# Reading the interface between an antibody Fv and ribosomal protein uL29

The starting design is an antibody Fv that sits across the helices and N-terminal segment of large ribosomal subunit protein uL29, using loops from both of its chains. None of the binders here has been made or assayed, so every structure and every effect on binding is a prediction.

Target: MKRTDLRELRELSLAALEQRAKETKEELFNLRFSLRTGHLSDFSRVKIVRRTYAQIQTAISEKRLAEARHGAA

Starting Fv: VH: EVQLVESGGGLVQPGGSLRLSCAASGFDIRDERISWVRQAPGKGLEWVASILDEFGTIDYADSVKGRFTISADTSKNTAYLQMNSLRAEDTAVYYCARVDYFPKYFDLWGQGTLVTVSS VL: DIQMTQSPSSLSASVGDRVTITCRASQDISILLAWYQQKPGKAPKLLIYSASKLESGVPSRFSGSGSGTDFTLTISSLQPEDFATYYCQQTLTTPFTFGQGTKVEIK

Here is the predicted structure of the unmutated complex.
Amino acid sequence: MKRTDLRELRELSLAALEQRAKETKEELFNLRFSLRTGHLSDFSRVKIVRRTYAQIQTAISEKRLAEARHGAA
Amino acid sequence: EVQLVESGGGLVQPGGSLRLSCAASGFDIRDERISWVRQAPGKGLEWVASILDEFGTIDYADSVKGRFTISADTSKNTAYLQMNSLRAEDTAVYYCARVDYFPKYFDLWGQGTLVTVSS
Amino acid sequence: DIQMTQSPSSLSASVGDRVTITCRASQDISILLAWYQQKPGKAPKLLIYSASKLESGVPSRFSGSGSGTDFTLTISSLQPEDFATYYCQQTLTTPFTFGQGTKVEIK
Repeated sequence: MKRTDLRELRELSLAALEQRAKETKEELFNLRFSLRTGHLSDFSRVKIVRRTYAQIQTAISEKRLAEARHGAA
Repeated sequence: EVQLVESGGGLVQPGGSLRLSCAASGFDIRDERISWVRQAPGKGLEWVASILDEFGTIDYADSVKGRFTISADTSKNTAYLQMNSLRAEDTAVYYCARVDYFPKYFDLWGQGTLVTVSS
Repeated sequence: DIQMTQSPSSLSASVGDRVTITCRASQDISILLAWYQQKPGKAPKLLIYSASKLESGVPSRFSGSGSGTDFTLTISSLQPEDFATYYCQQTLTTPFTFGQGTKVEIK
């Protein structure tokens, strides 16, 4: 499973990033549930998915900030 | 070597069932996503189904919902497509493909297996 | 569902020609588009991902461009081995729909 690159995320539109954020959040929820119930013993996948979600949120914040600057101008 | 090999295709009558296998080598299917894509003779590619994660996200094309079931056996490193209530329009070469985690392009394809649904 | 429409459905071209194939999405898919090549009797092969990024091992005469709804695959100088059918695919959301294909034939 390849790690997501923030440079690639910055190329996505805000709408595409929001779609990916929703999907990644759902995946993270399912992984945490599976970890609690003992179905998942390898926490490294949770770490990867959590990092991916954080990177998507960073890219979303950057685009919203850029949009606010253009709208104020 | 990284590869996918499909098997289980054949001739089946309408209303019948068939199970396709997709054996993975060189990577662990728990870490990657598997999809099925089919191609009717002389026609284009049609996405059929994906396992998008090991624990919950499975999706199907509307044309196969309720009839086909995608699954995986991680101990055999193999994905499956169970096809029930087969129809003539299901006749196709069935490919399995690995889907990159992000941005979800299909970077590795098997050779395909032919399913023929005919009286 | 997101519909993907390719144009043209087929074309005839000579070795050395510049070939352009277009793909249009029914809604904004950002850059989440892939291009595949399929030769008769073979599985599809990934050429371009994320609209413009060349897959490893793919000749540099292939290029992709576009974002949003309009996308282009270009072959800068057609070679005999490029005789094939080409498909675009949106990768934003399921169903991961393909275009209907563009068959490139030798004139």

Antibody residues carry H: or L: for the heavy or light chain, and residues without a prefix belong to the target. Numbering runs sequentially along each chain and follows no antibody scheme.

CDR-H3 occupies the middle of the site, with H:Y101 against M1 and E27, H:F102 among T4, L9, L12 and R20, and H:K104 paired with E23. CDR-H1 reaches M1, E27 and R45, while CDR-H2 rests H:F55 on H39. The light chain covers the stretch from E11 to R20.

Each variant is built on the best design so far, called the parent, and compared with it. Replacements carry forward only when a variant becomes the new parent.

## CDR-L1 and CDR-H2 on the flanks

L:S30F puts an aromatic ring in place of a CDR-L1 serine that hydrogen bonds to the backbone of S13. The variant ranks far lower, and the model cannot place it on the target with confidence. Phenylalanine cannot make the serine's side-chain bond and may be too bulky so near the target's main chain.

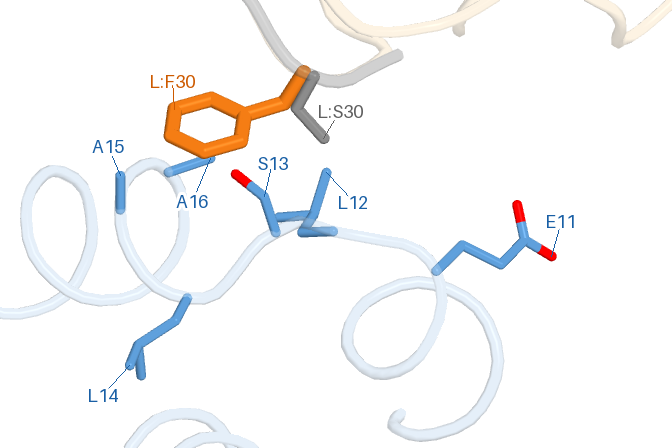
L:S30F laid onto the parent's pose, with the old side chain in gray, the new one in orange and target residues E11 through A16 in blue. Here and below, any dashes link polar atoms that lie close in one sampled model; the text counts only contacts that most of the models share.

H:T57I changes a CDR-H2 threonine that only grazes N30. This replacement is predicted to improve binding, and the variant becomes the parent. The isoleucine lies against E27, probably using its larger nonpolar surface to cover the carbons of the glutamate side chain. Nearby shifts may contribute too: H:D31 gains a salt bridge to R45 and H:E54 hydrogen bonds to S41, although CDR-H3 gives up some contact with T4 and R20.

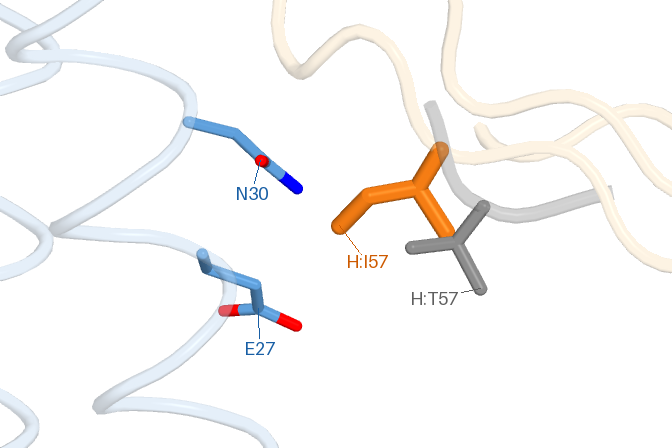
H:T57I beside target residues E27 and N30.

## Acidic residues facing R45 and K2

H:D31E lengthens the CDR-H1 aspartate that now pairs with R45. Predicted binding is about the same, so the parent stays. Glutamate keeps the salt bridge and also leans on R45, while the hydrogen bonds from H:E54 to S41 and from L:T93 to Q19 disappear. Either acid seems able to reach the arginine.

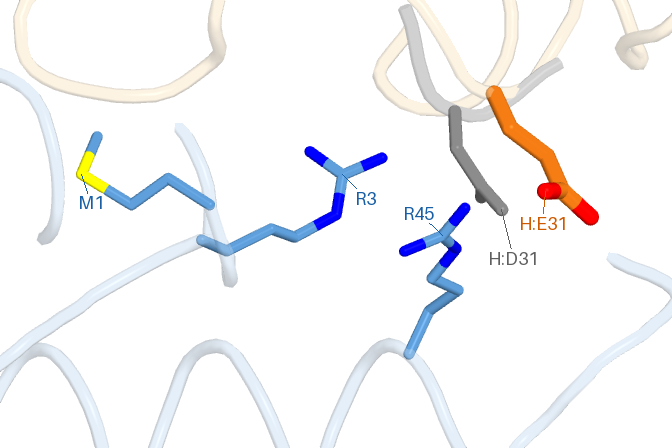
H:D31E with target residues M1, R3 and R45.

In CDR-H3, H:D100W replaces an aspartate that forms a salt bridge with K2. The variant ranks about level with the parent and is set aside. Tryptophan lies along the same lysine, which suggests that nonpolar contact roughly makes up for the lost charge pair.

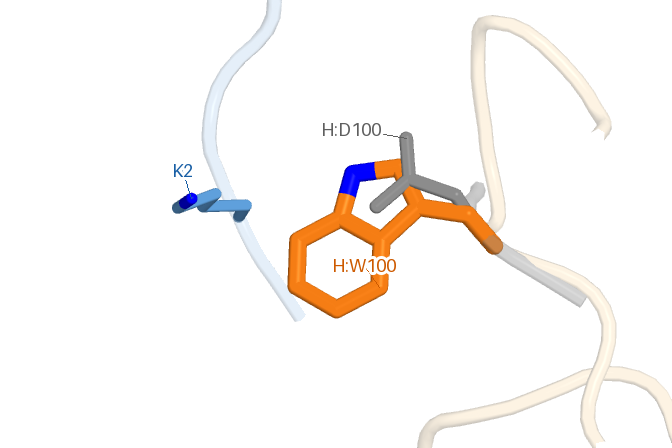
H:D100W next to target residue K2.

## The tip of CDR-H3

H:F102R introduces a positive charge where the parent's phenylalanine rests on L12 and R20. It is expected to reduce affinity and is not kept. The arginine finds a hydrogen bond to T24 and a salt bridge to E27, but it leaves L12 and brings its charge close to R20. Repulsion and the loss of hydrophobic contact probably outweigh the new polar bonds.

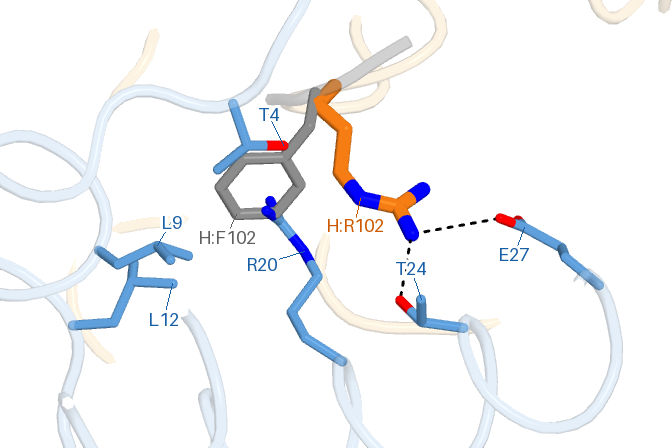
H:F102R among target residues L12, R20, T24 and E27.

H:F102L exchanges that same ring, on L12 and R20, for a branched aliphatic side chain. The variant is predicted to bind better and takes over as parent. Leucine settles against T4 and T52, and its backbone hydrogen bonds to R20. Around it, H:Y101 reaches T52, H:R33 pairs with E27 and H:I57 touches E26. A smaller side chain that is still hydrophobic may let the loop seat more closely against the helix carrying T52.

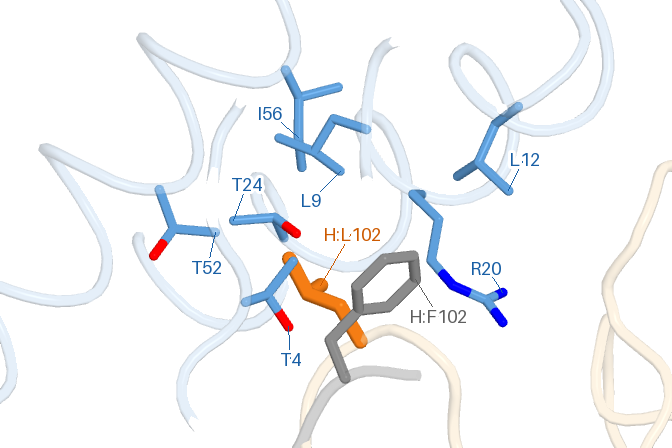
H:F102L with target residues T4, L12, R20, T52 and I56.

H:L102T puts a shorter, polar residue in place of the leucine lying on T4 and T52. By the model, this variant is much less likely to bind. Threonine still touches T4 and hydrogen bonds to R20, but neither it nor H:Y101 holds T52, and the backbone of L:T91 loses R20. The position appears to need more nonpolar reach than threonine offers.

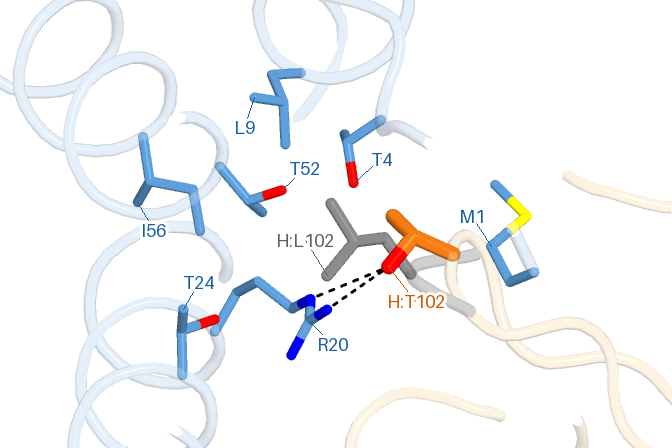
H:L102T with target residues T4, R20 and T52.

## The loops around CDR-H3

H:R30S shortens a CDR-H1 arginine that hydrogen bonds to S41 and sits near the like charge of R45. Expected affinity hardly moves, and the arginine stays. Serine hydrogen bonds to R45, and H:D31 picks up the backbone of M1. These gains and the relief of repulsion may simply balance the lost bond to S41.

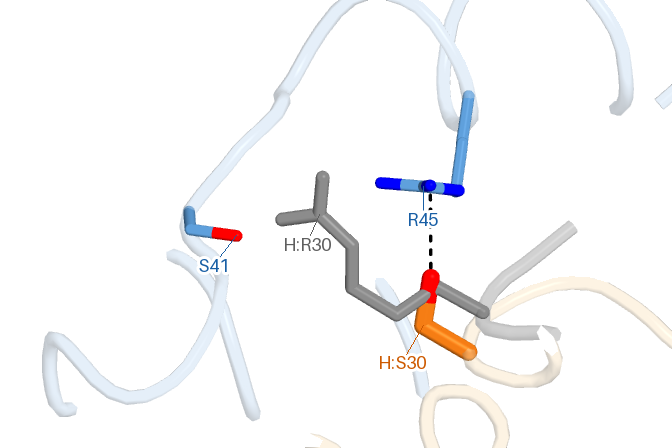
H:R30S near target residues S41 and R45.

The next variant combines H:F55M, L:Y49H and L:L92I. In the parent, H:F55 lies against E27, L31 and V49, the framework residue L:Y49 has no lasting target contact, and L:L92 covers A16 and Q19. Together they leave the ranking essentially unchanged, and none is adopted. Methionine keeps the ring's partners and adds M1, histidine makes no stable contact either, and isoleucine keeps A16 but loses Q19. Both contact positions remain hydrophobic, which may be why the set is tolerated, though opposing effects could also cancel.

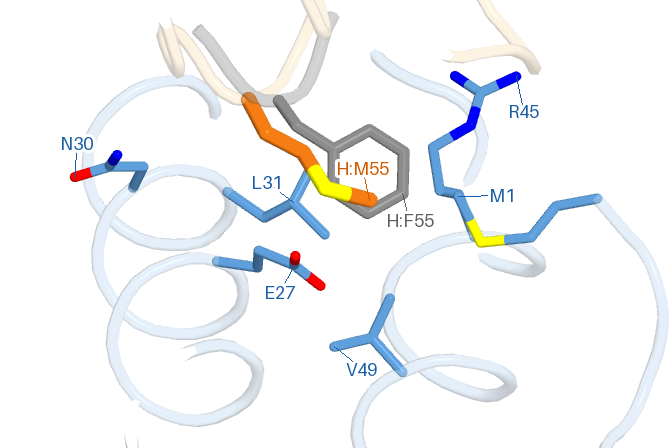
H:F55M with target residues M1, E27, L31 and V49.

H:D107N, L:S30A and L:I31R also come as a set. H:D107 has no regular partner on the target, L:S30 bonds to the S13 backbone, and L:I31 rests on E11 and L12. The combination is predicted to impair binding severely, and no reliable pose emerges. Removing the serine hydroxyl while putting a charge beside L12 could unseat CDR-L1, but the effect cannot be assigned to any single replacement.

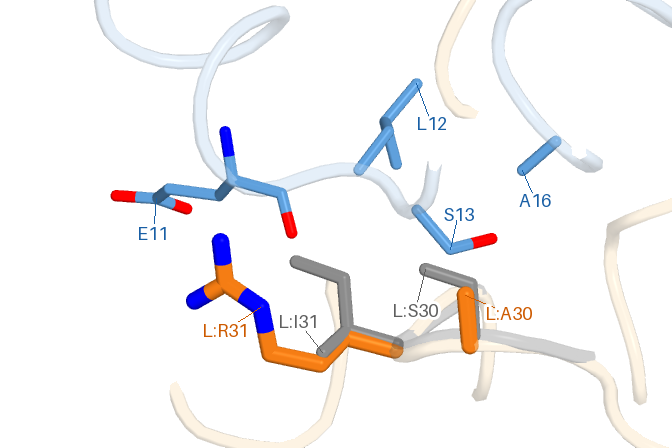
L:S30A and L:I31R laid onto the parent's pose, near target residues E11, L12, S13 and A16.

Another variant joins H:D31G, H:L52H and L:L92Y. These replace the aspartate paired with R45, a CDR-H2 leucine touching E27, and the CDR-L3 leucine over A16 and Q19. It ranks higher, and all three replacements pass into the new parent.

Glycine only brushes M1 and R45, histidine has no persistent contact, and tyrosine keeps A16, Q19 and the backbone hydrogen bond to R20. Elsewhere, H:F55 gains contact with R45 and H:R30 no longer crowds that charge, while H:R33 loses its salt bridge to E27 and H:I57 leaves E26. A better arrangement around R45 is one possible reason, but the contacts neither clearly explain the gain nor single out a replacement.

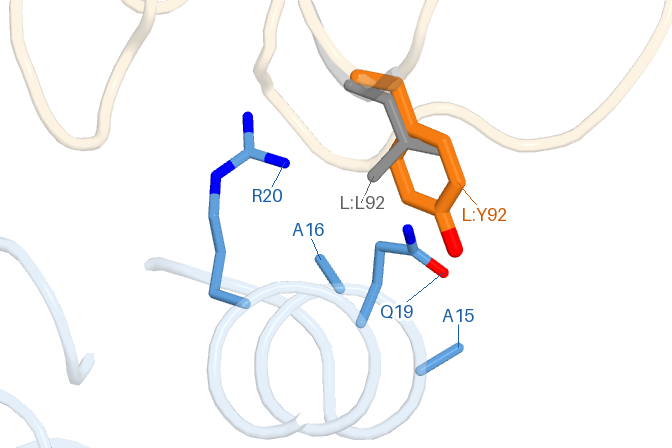
L:L92Y over target residues A15, A16, Q19 and R20.

## Contacts around M1, R20 and T52

H:F55S, H:L102N and L:Y92F are made together. H:F55 currently spans M1, E27, L31, R45 and V49, H:L102 sits against T4, T52 and I56, and L:Y92 covers A16 and Q19. The variant is predicted to bind far worse. Serine retains only L31, asparagine trades the leucine's packing for hydrogen bonds to T4 and R20, and H:Y101 comes away from M1 and T52. L:F92 still covers its patch and adds A15. The loss of hydrophobic bulk on the heavy chain is the likely cause, although this variant cannot separate the replacements.

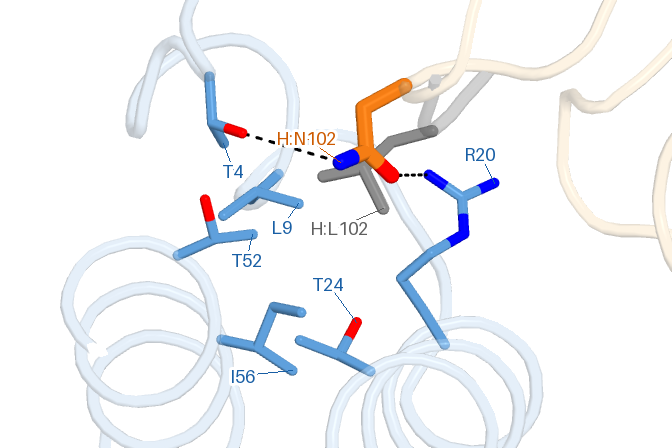
H:L102N with target residues T4, R20, T52 and I56.

H:Y101F removes the hydroxyl from a tyrosine that contacts M1, E27 and T52 and hydrogen bonds to E27. The model makes this variant less likely to bind, so tyrosine stays. The ring remains on M1 and T52 but loses E27, and neighboring H:L102 exchanges contact with I56 for R20. Since only the hydroxyl differs, its bond to E27 probably helps hold the loop in position.

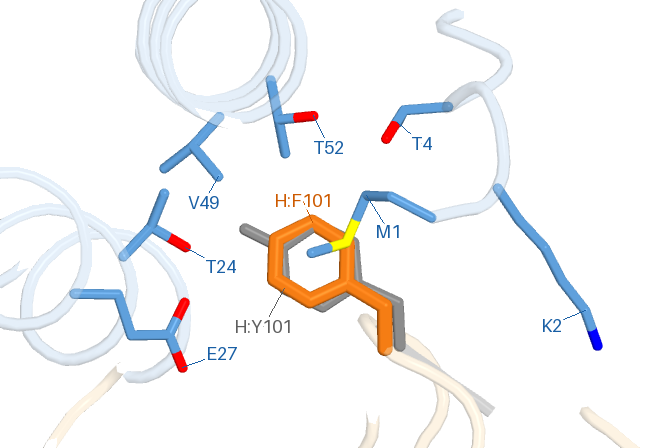
H:Y101F with target residues M1, E27 and T52.

H:L102R brings arginine to the loop tip again, now in place of the leucine on T4, T52 and I56. It is expected to reduce affinity sharply. The arginine merely skims D5 and R20, while H:Y101 loses T52 and H:F55 loses R45. A long, charged side chain seems poorly suited to a largely nonpolar patch bordered by R20.

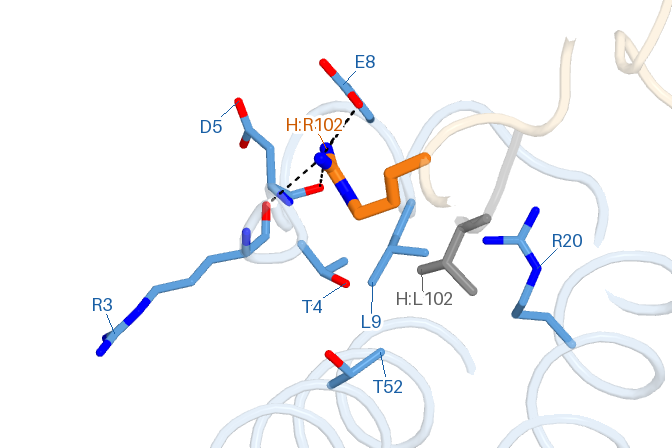
H:L102R near target residues T4, D5, R20 and T52.

H:L102H offers a compact polar ring to the leucine's partners, T4, T52 and I56. This variant ranks far lower than the parent. Histidine lies against R20 and hydrogen bonds to it, but the leucine's packing is gone and H:Y101 again leaves T52. As with threonine, a bond to R20 apparently cannot substitute for hydrophobic contact.

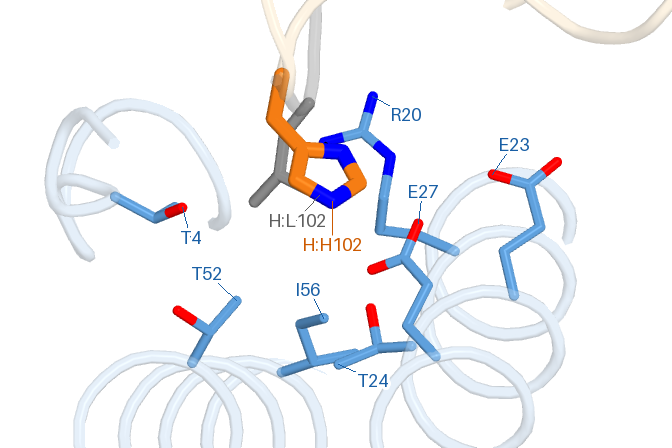
H:L102H among target residues T4, R20, T52 and I56.

## The patches at L31 and A16

H:R30S, H:F55E and L:Y92R change an arginine that now lacks a consistent target contact, the phenylalanine among M1, E27, L31, R45 and V49, and the tyrosine on A16 and Q19. The set is predicted to impair binding greatly, and the model finds no convincing placement for the Fv. Glutamate would face hydrophobic residues and the like charge of E27, and the new arginine would sit near R20. H:R30S alone is neutral in an earlier parent, so suspicion falls on the new charges, with no way to choose between them.

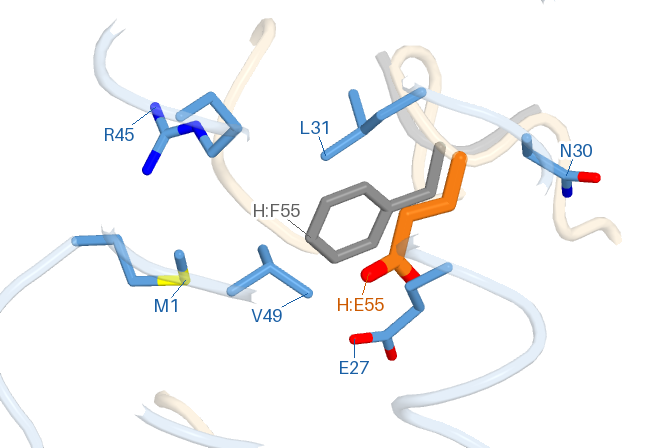
H:F55E laid onto the parent's pose, with target residues M1, E27, L31, R45 and V49.

L:Y92F, now on its own, takes the hydroxyl off the ring covering A16 and Q19. Predicted binding is much the same, and the parent keeps its tyrosine. Phenylalanine preserves those contacts and the backbone bond to R20, and also touches A15. This hydroxyl looks dispensable, which further implicates the heavy-chain replacements in the earlier variant containing L:Y92F.

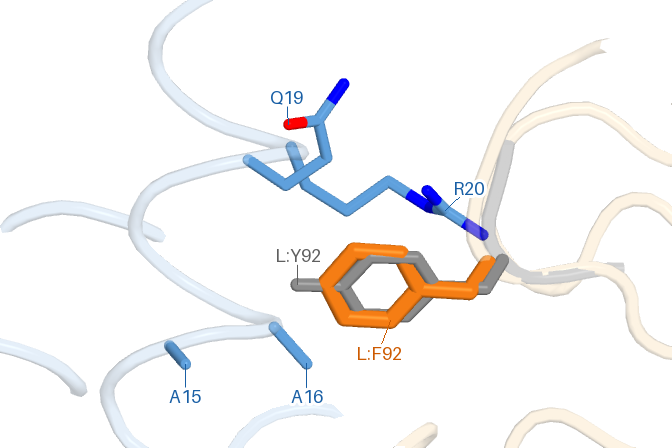
L:Y92F over target residues A15, A16, Q19 and R20.

## The whole interface

The best design carries H:D31G, H:L52H, H:T57I, H:F102L and L:L92Y. It ranks far higher than the starting Fv, and its interface is predicted with confidence.

Final Fv: VH: EVQLVESGGGLVQPGGSLRLSCAASGFDIRGERISWVRQAPGKGLEWVASIHDEFGIIDYADSVKGRFTISADTSKNTAYLQMNSLRAEDTAVYYCARVDYLPKYFDLWGQGTLVTVSS VL: DIQMTQSPSSLSASVGDRVTITCRASQDISILLAWYQQKPGKAPKLLIYSASKLESGVPSRFSGSGSGTDFTLTISSLQPEDFATYYCQQTYTTPFTFGQGTKVEIK

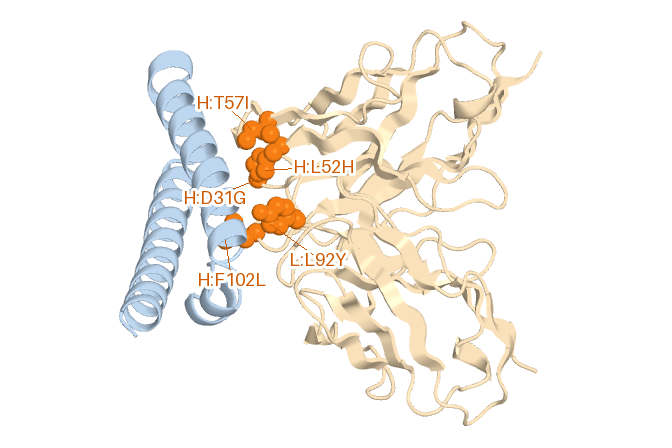
The final complex, with the target in pale blue, the Fv in pale orange and the side chains that differ from the start as orange spheres.

The predictions favor a hydrophobic center built on CDR-H3. The clearest preference is for leucine at H:102, where it reaches T4, T52 and I56. Phenylalanine ranks lower there, and threonine, histidine and arginine far lower. Beside it, H:101 favors tyrosine, with the ring on M1 and T52 and the hydroxyl bonded to E27. H:55 appears to suit a large nonpolar residue such as phenylalanine or methionine against L31 and V49, though that evidence comes only from combined replacements.

On the light chain, the favored pattern is a small hydrogen-bonding residue at L:30 for the S13 backbone, nonpolar side chains at L:31 and L:32 against L12, and tyrosine or phenylalanine at L:92 over A16 and Q19. Backbone groups of H:L102, L:T91 and L:Y92 hold R20. Salt bridges from H:E54 to R45, H:K104 to E23 and L:K53 to E11 complete the modelled interface, although these positions, like L:32, are never varied. H:30, H:31 and H:100 tolerate the replacements tried.

By these predictions, the things to avoid are a bulky ring at L:30, a polar or charged side chain at H:102, and probably new charges at H:55, L:31 or L:92. Against this target, an added hydrogen bond or salt bridge is not expected to make up for hydrophobic contact lost at the tip of CDR-H3.